# Side-chain swaps in a minibinder against a PBP-family phospholipid-binding protein

The target, a phospholipid-binding protein of the PBP family: MADFRLWSDDFPTNGFMSKAQEYHDKSFGGDGENISPALQWDAPPADTQSFALTVHDPDAPTGSGFWHWIVVNIPADARSLPRNAGKADGSLLPQGALQLRNDYGTVGFGGAAPPRGDRTHRYIFRLHALKVPHLPVNAETTNAVARFMTHLNEIDSATHTGLYELK

The starting minibinder, 89 residues long: DIFDYDFSEFSEEDMRQLFRIGVDAYVEQYGEESLRALLRFIESPELTRESLEELAEEYGLNPNAFALFYAYLIMGPEEFRRRLREFLR

The two are predicted to dock like this:
């Protein structure tokens, strides 16, 4: 029986992401392309009705870390998100999927911008298999509430972790 | 335990949103009259964690409706009743 697995061909788990995944806003210290990585998964629980995706930097110097990307209502038959699916307009997401505001205050993927000279930060991509077809959330729902609703409906999750640092 | 979750990061806006999601899910699944019955029950001076767990089990495993009970735990009984009465007006 295969395990629920999430991966990216853009970097190995616990490997370094490239400047493609670095945030693009220099006021936050980023000078990258802000491109979300391609993601693939297989073997979700058989009773999965939808997925949610979170991207979390637990090493950020904030209380709960920094939430870079939150997507909900990914269809149960989806097995991938293409490179740059995190575009603000959602045009590369499967129908029905909804992006929430990240901790930069923008919609969609906000890439890595760890403090220059800081230790290496982890960017944990977590795909949550859910037992409902839709979470009762909308574009104005805070990420804390959306993460809690995800927790209430979660069957299982799979992770893929990228690393990043700025010299 | 269905009530074990760390809400320390929840703001007032987070609590408001959680309450509304729970109420809307409860009404959608069980109807407004069931919500009015719930209000009468929770206005009882004998409301306890154990009686909340019994109520949650009685309404089955609708996770989104369970958000309403988490809102009760976070807000406390007086604020929860006030918001619920406002919604039902």
């Amino acid at each position: 029986m295969a395990d629920f697995r999430l991966w990216s061909d853009d970097f190995p788990t616990n490997g370094f992401m490239s400047k493609a995944q670095e945030y693009h806003d220099k006021s936050f210290g980023g000078d990258g392309e802000n491109i979300s990585p391609a993601l693939q998964w297989d073997a979700p629980p058989a009773d999965t009705q939808s997925f949610a995706l979170t991207v979390h930097d637990p090493d950020a110097p904030t209380g709960s870390g920094f939430w870079h990307w939150i997507v909900v209502n990914i269809p149960a038959d989806a097995r991938s998100l293409p490179r740059n699916a995190g575009k603000a307009d959602g045009s590369l997401l499967p129908q029905g999927a909804l992006q929430l505001r990240n901790d930069y205050g923008t919609v969609g993927f906000g890439g890595a911008a760890p403090p220059r000279g800081d230790r290496t930060h982890r960017y944990i991509f977590r795909l949550h298999a859910l037992k409902v077809p839709h979470l009762p959330v909308n574009a104005e729902t805070t990420n804390a509430v959306a993460r809690f609703m995800t927790h209430l409906n979660e069957i299982d999750s799979a992770t893929h972790t990228g690393l990043y640092e700025l010299k | 335990d269905i009530f074990d979750y760390d809400f320390s990061e929840f703001s007032e806006e987070d609590m408001r949103q959680l309450f509304r999601i729970g109420v809307d899910a409860y009404v959608e699944q069980y109807g407004e009259e069931s919500l009015r019955a719930l209000l009468r029950f929770i206005e009882s001076p004998e409301l306890t964690r154990e009686s909340l767990e019994e109520l949650a089990e009685e309404y089955g495993l609708n996770p989104n409706a369970f958000a309403l009970f988490y809102a009760y735990l976070i807000m406390g009984p007086e604020e929860f009743r006030r918001r619920l009465r406002e919604f039902l007006r």

The site centered on a target helix presenting A144, V145, F148, M149 and L152. This hydrophobic patch was bordered by the target's polar R147, H151 and N153 and by a loop carrying P136, E140, T141 and T142. The binder met it with helices 1 and 4 and its N-terminal loop.

All structures and binding effects described here were computed, not measured. Each mutant was made from the best binder so far, called the template.

## E9K+D14Q+L18F

Binder E9 formed a salt bridge with target R147 and a hydrogen bond with target S64. Binder D14 hydrogen-bonded to target T142 and touched V145, while binder L18 rested on target F148. Grafting these swaps onto the template greatly loosened its predicted grip. No reliable pose emerged. Charge reversal beside an arginine, a disturbed hydrogen bond or crowding could each have contributed.

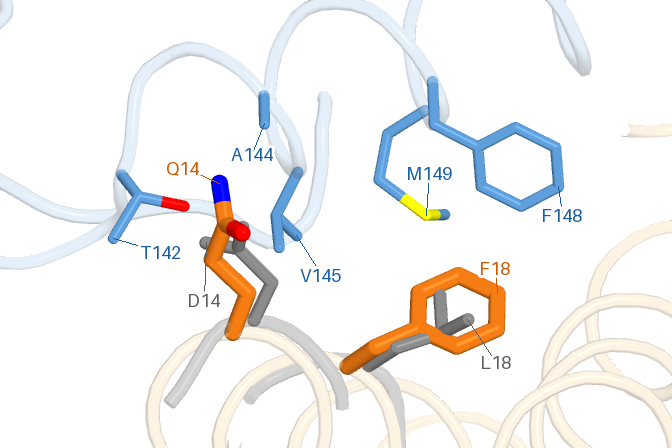
D14Q and L18F are overlaid on the template's pose, with old side chains gray, new ones orange, and target residues, including T142, V145 and F148, blue. Dashes in these pictures mark polar contacts in a single prediction; the discussion ignores those that don't recur across predictions.

## L38F

Binder L38, in helix 2, had no lasting target contact. For L38F, predicted binding was higher, and this mutant became the template. The phenylalanine also stayed off the target, although binder E9 now packed against target S64. The larger ring may have improved the binder's internal packing.

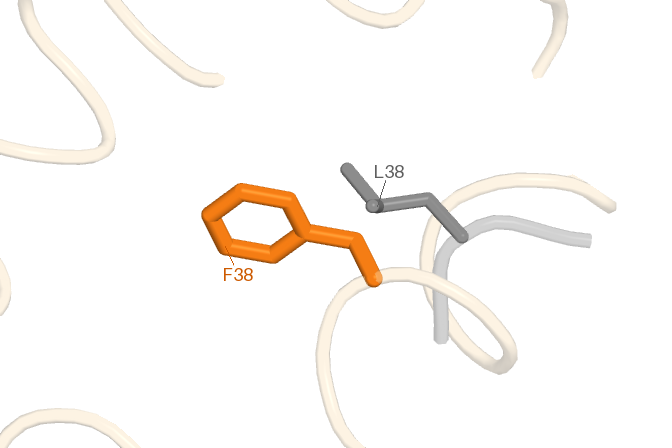
L38F is shown, with no target residue near enough to draw.

## E54R

Binder E54 lay in helix 3, outside the interface. After E54R, the modelled interface was plausibly as stable as before, and the template was kept. Arginine found no target partner either, which may explain why reversing the charge mattered little.

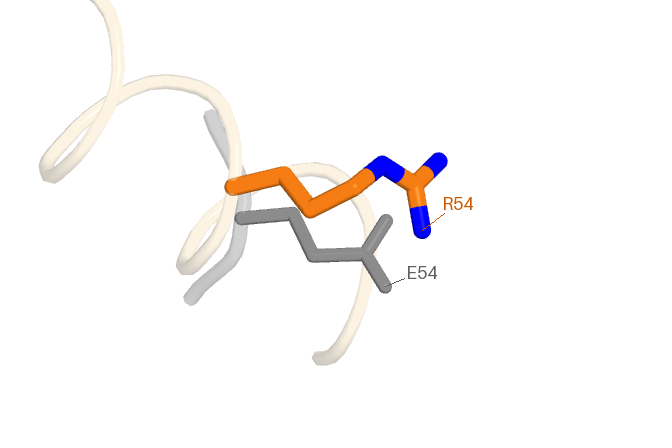
E54R appears with no target residue nearby.

## R20E

Binder R20 sat on helix 1 without engaging the target. With R20E, the binder was predicted to grip about the same, and the swap was set aside. Glutamate likewise formed no persistent contact.

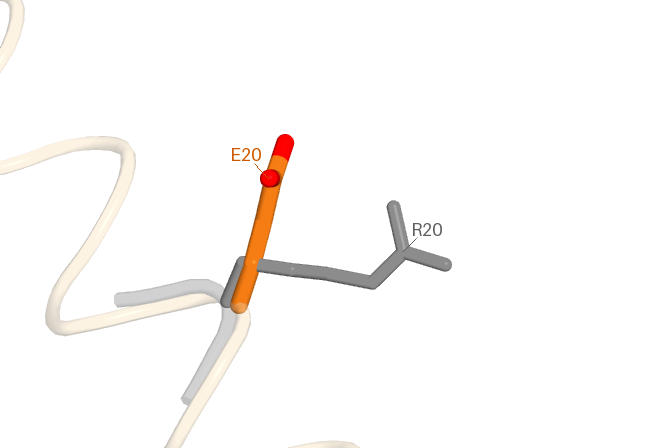
R20E is pictured with no target residue in range.

## F7I+Y70G

Binder F7 and Y70 both lay against target F148, and the tyrosine also covered target L152. Modelled in the complex, this mutant seemed a weaker binder and was dropped. I7 lost contact and G70 only grazed target F148. Binder F66 settled on target L152, while binder F10 left target V145. Removing both rings probably left the hydrophobic patch poorly covered.

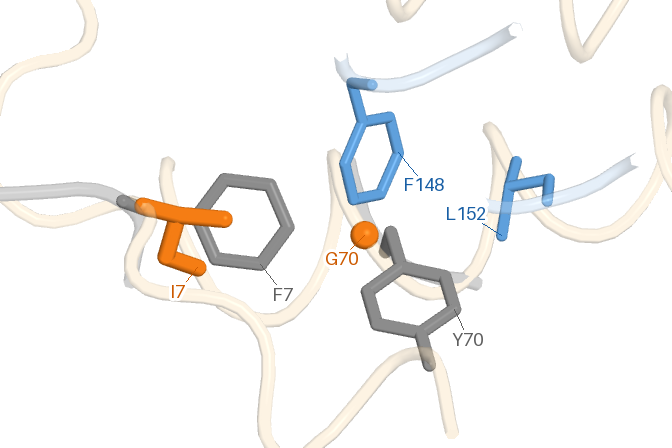
Y70G and F7I are shown beside target F148 and L152.

## I2V+L18I+Y30L

Binder L18, in helix 1, touched target F148, whereas binder I2 and Y30 made no regular contact. The predicted effect on binding was positive, and all three swaps entered the template. I18 reached both target V145 and F148, while V2 and L30 remained off the interface. Packing was lost between binder E9 and target S64, and between binder F10 and target V145. Isoleucine's branching may have fitted the patch better, but its contribution was not isolated.

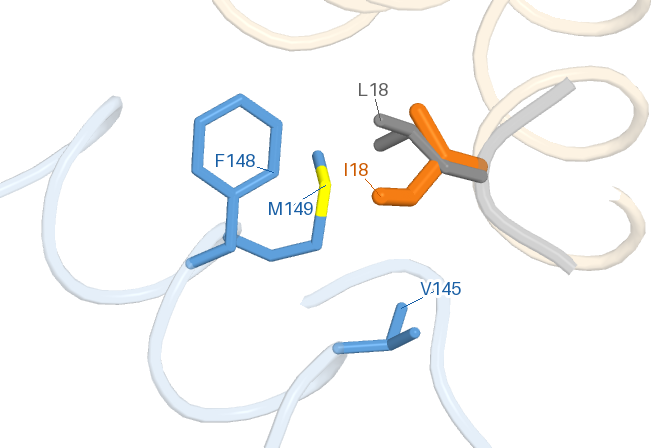
L18I is shown with target V145, F148 and M149.

## Q17T+I21K+A67F

Binder Q17 hydrogen-bonded to the target backbone at E140 and T142 and lay against T141 and V145. Binder I21 touched target P136 and, like binder A67, target M149. Introducing these swaps sharply weakened the computed grip. The mutant could not be placed with confidence. Threonine may have been too short, lysine too costly to bury, or phenylalanine too bulky.

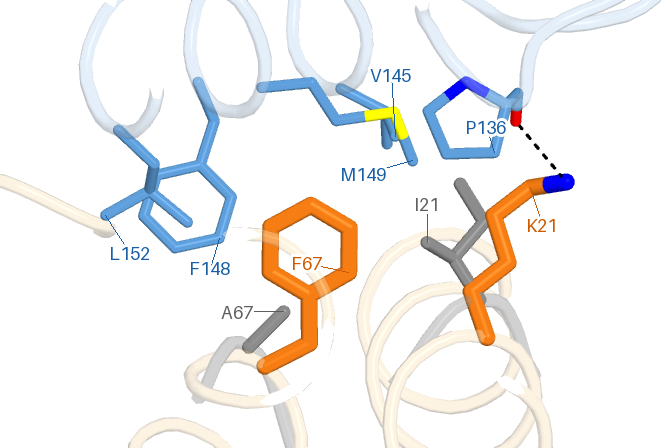
A67F and I21K are drawn with target residues including P136, M149 and L152.

## Y5M+P63V

Binder Y5 leaned on target F148 and H151, and binder P63, in helix 4, on target L152 and N153. For this pair, predicted binding was lower, and the template stood. M5 made no lasting contact and V63 kept only target L152, although binder V2 picked up target H151. Flexible methionine may have replaced a flat ring poorly, and proline may have helped shape the start of its helix.

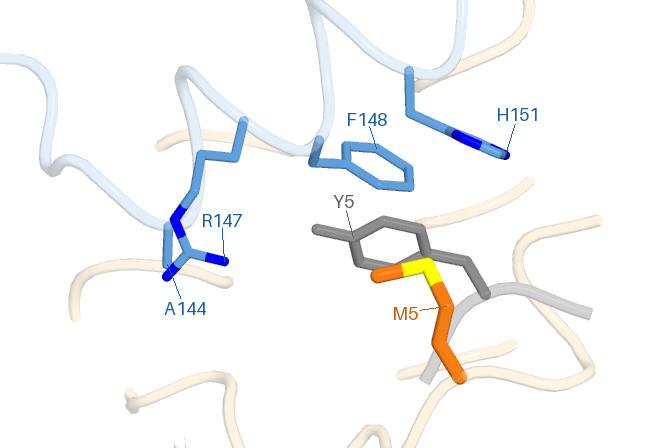
Y5M is shown near target A144, R147, F148 and H151.

## E46D+F66K

Binder E46 lay in a loop off the interface, and binder F66, in helix 4, only brushed target L152. The modelled interface after these swaps was plausibly more stable, so both were carried forward. Neither new residue held a target contact, leaving the gain unexplained by contacts.

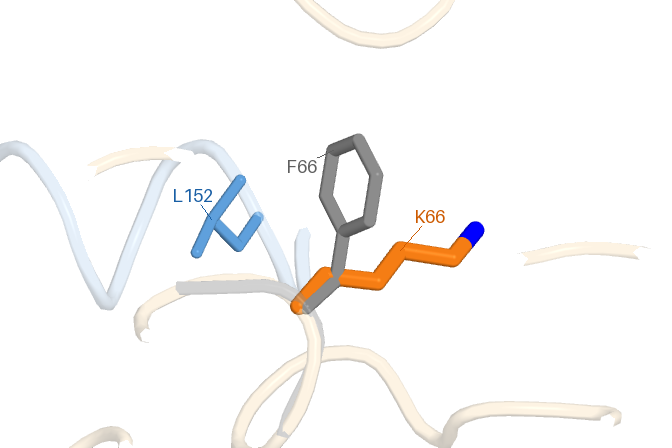
F66K is shown beside target L152.

## D24E+Y26F+F80Y

Binder D24 and Y26, in helix 1, and F80, in helix 5, had no regular target partners. With these swaps, the binder was predicted to grip worse, and none was kept. The new residues stayed off the target, though binder F7 regained a contact with target F148 that had lapsed in the template. Removing or adding a hydroxyl may have disturbed the binder's fold.

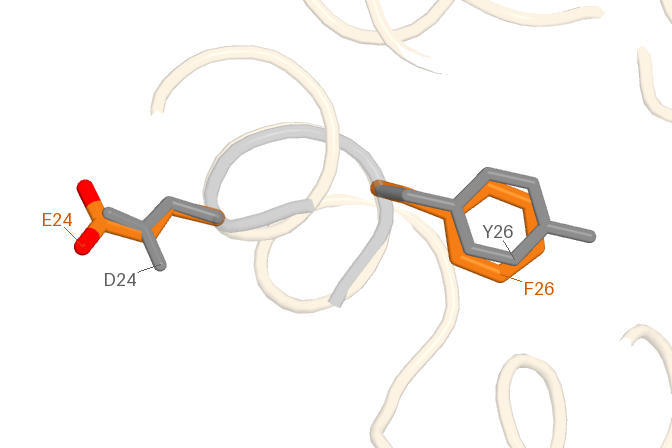
D24E and Y26F appear with no target residue close by.

## D24E+S34A+P45H

Binder D24, S34 in helix 2 and the loop residue P45 all lay outside the interface. In the modelled complex, this mutant seemed no different as a binder and was not adopted. No new residue engaged the target. The result suggested that D24E was not the main liability in the preceding mutant.

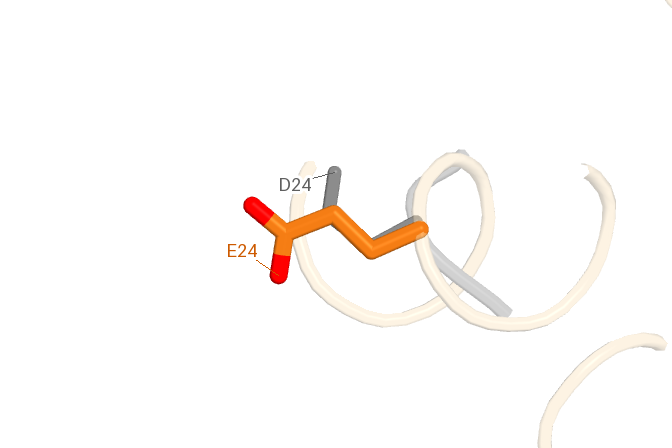
D24E is shown without any neighboring target residue.

## F80Y

Binder F80, which had no lasting target contact, was now changed alone. The computed effect on binding was negative, and phenylalanine stayed. Y80 remained off the target, while binder F7 again met target F148. The hydroxyl may have been unwelcome in the binder's own packing, and this swap could account for the predicted loss with D24E+Y26F+F80Y.

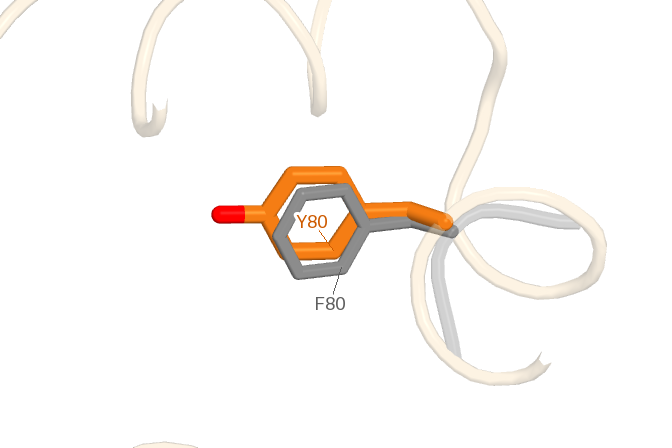
F80Y is pictured with the target too distant to draw.

## Q17Y+A67G+Y70Q

Binder Q17 held the target backbone at E140 and T142, binder A67 touched target M149, and binder Y70 spanned target F148 and L152. Grafting on these swaps greatly loosened the predicted grip, and they were discarded.

Y17 bonded instead to the backbone of target P136 and kept V145. G67 merely brushed target L152, and Q70 retained only target F148. Binder N64 lost target M149, and new contacts from binder Y5 and F7 to target F148 did not compensate. Rearranged hydrogen bonds, thinner hydrophobic cover and a helix-weakening glycine were all plausible causes.

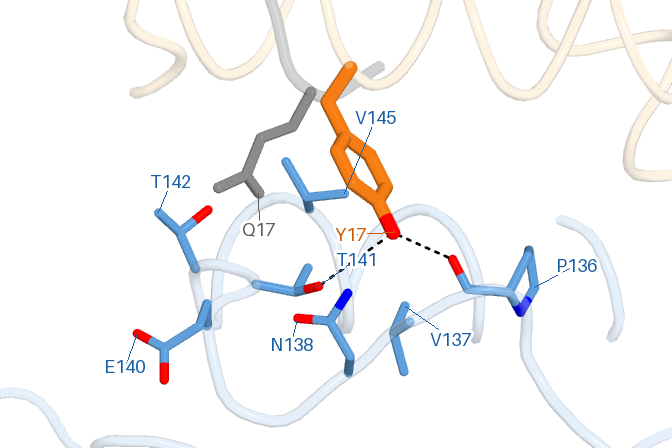
Q17Y is shown with target residues including P136, E140, T142 and V145.

## Y5F+A67L

Binder Y5 rested on target F148 and H151, and binder A67 on target M149. For this mutant, computed binding was lower, so the template was unchanged. F5 added target R147 and L67 added target L152. The backbone of binder D1 bonded to target H151, and binder F7 and I74 met target F148. However, binder Q17, P63 and N64 lost their packing on target V145, L152 and M149, respectively. Leucine may have wedged helix 4 out of position, trading established contacts for less useful ones.

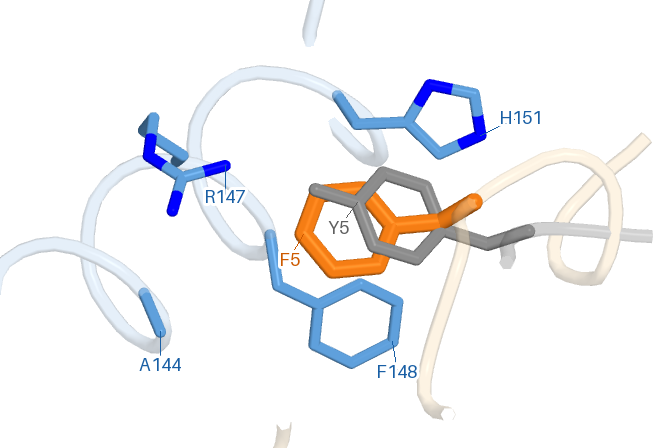
Y5F is shown against target A144, R147, F148 and H151.

## N62K

Binder N62 lay in the loop before helix 4, without a regular target partner. After N62K, the predicted interface was plausibly as stable as before, and the swap was not retained. The longer lysine found no partner either.

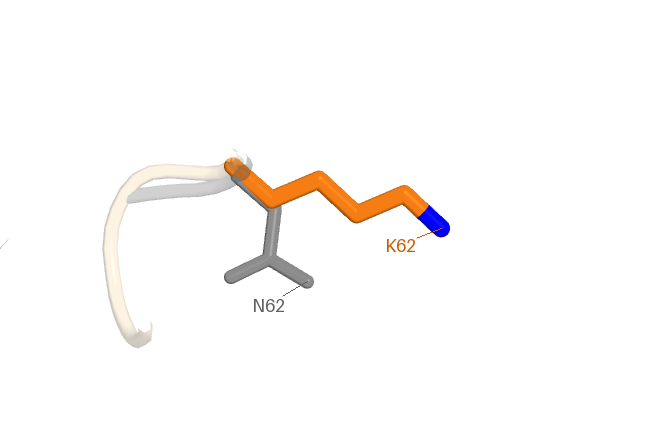
N62K appears with no target residue within drawing distance.

## D14K+Y70F

Binder D14 bonded to target T142 and touched V145, while binder Y70 covered target F148 and L152. With both swaps, the binder was predicted to grip far worse, and neither was kept. No dependable pose was found. Losing aspartate's hydrogen-bond acceptor seemed the likelier cause, but the missing tyrosine hydroxyl could not be excluded.

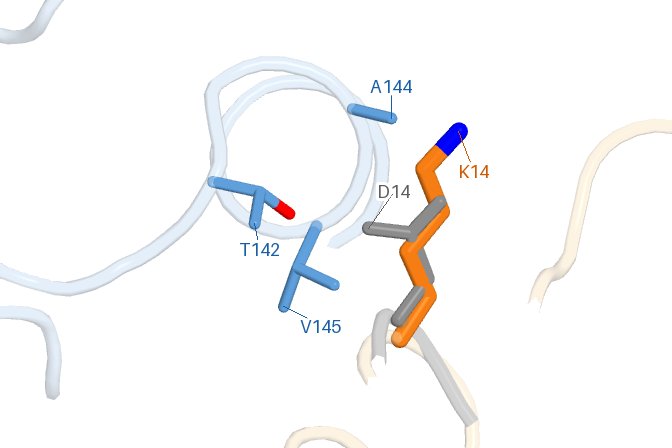
D14K is shown near target T142, A144 and V145.

## E12P

Binder E12 sat early in helix 1, off the interface. Modelled with the target, the E12P mutant seemed to bind no differently, and the template remained. P12 made no lasting contact, though binder F7 returned to target F148. Proline is often tolerated in a helix's first turn, which may have applied here.

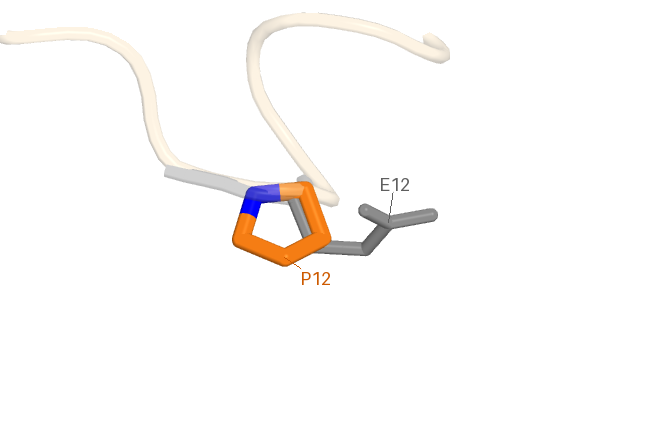
E12P is shown with no target residue alongside.

## The design carrying I2V+L18I+Y30L+L38F+E46D+F66K

The best design was the template established by E46D+F66K, and it was predicted to bind far better than the starting minibinder.

Its sequence: DVFDYDFSEFSEEDMRQIFRIGVDAYVEQLGEESLRAFLRFIESPDLTRESLEELAEEYGLNPNAKALFYAYLIMGPEEFRRRLREFLR

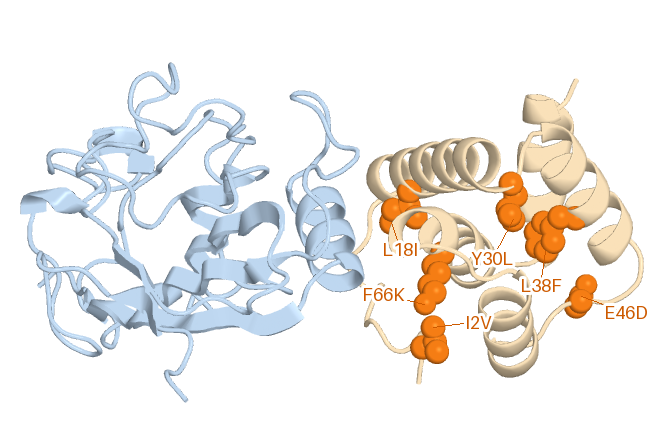
The whole final complex shows the target in pale blue and the binder in pale orange, with side chains changed from the start as orange spheres.

## What the predictions favored

The predictions favored close hydrophobic cover of the target helix. Binder Y5, F10 and Y70 supplied aromatic rings around target F148, and binder I18 and I21 laid branched aliphatic chains on target V145 and M149, respectively. Compact P63 and A67 seated the binder's helix 4. Hydrogen bonds secured the rim, from binder D14 to target T142, binder Q17 to the target loop's backbone, and binder N64 to target N153.

They disfavored mutants that stripped rings from binder positions 5 or 70, replaced D14 or Q17, put a charge at 21, or changed the size of A67. Those swaps always came with others, so their individual costs remained uncertain. Away from the interface, several charge changes were neutral, but phenylalanine was preferred over leucine at binder position 38 and over tyrosine at 80. Overall, the predictions favored preserving the aromatic cover and polar anchors while refining the scaffold behind them.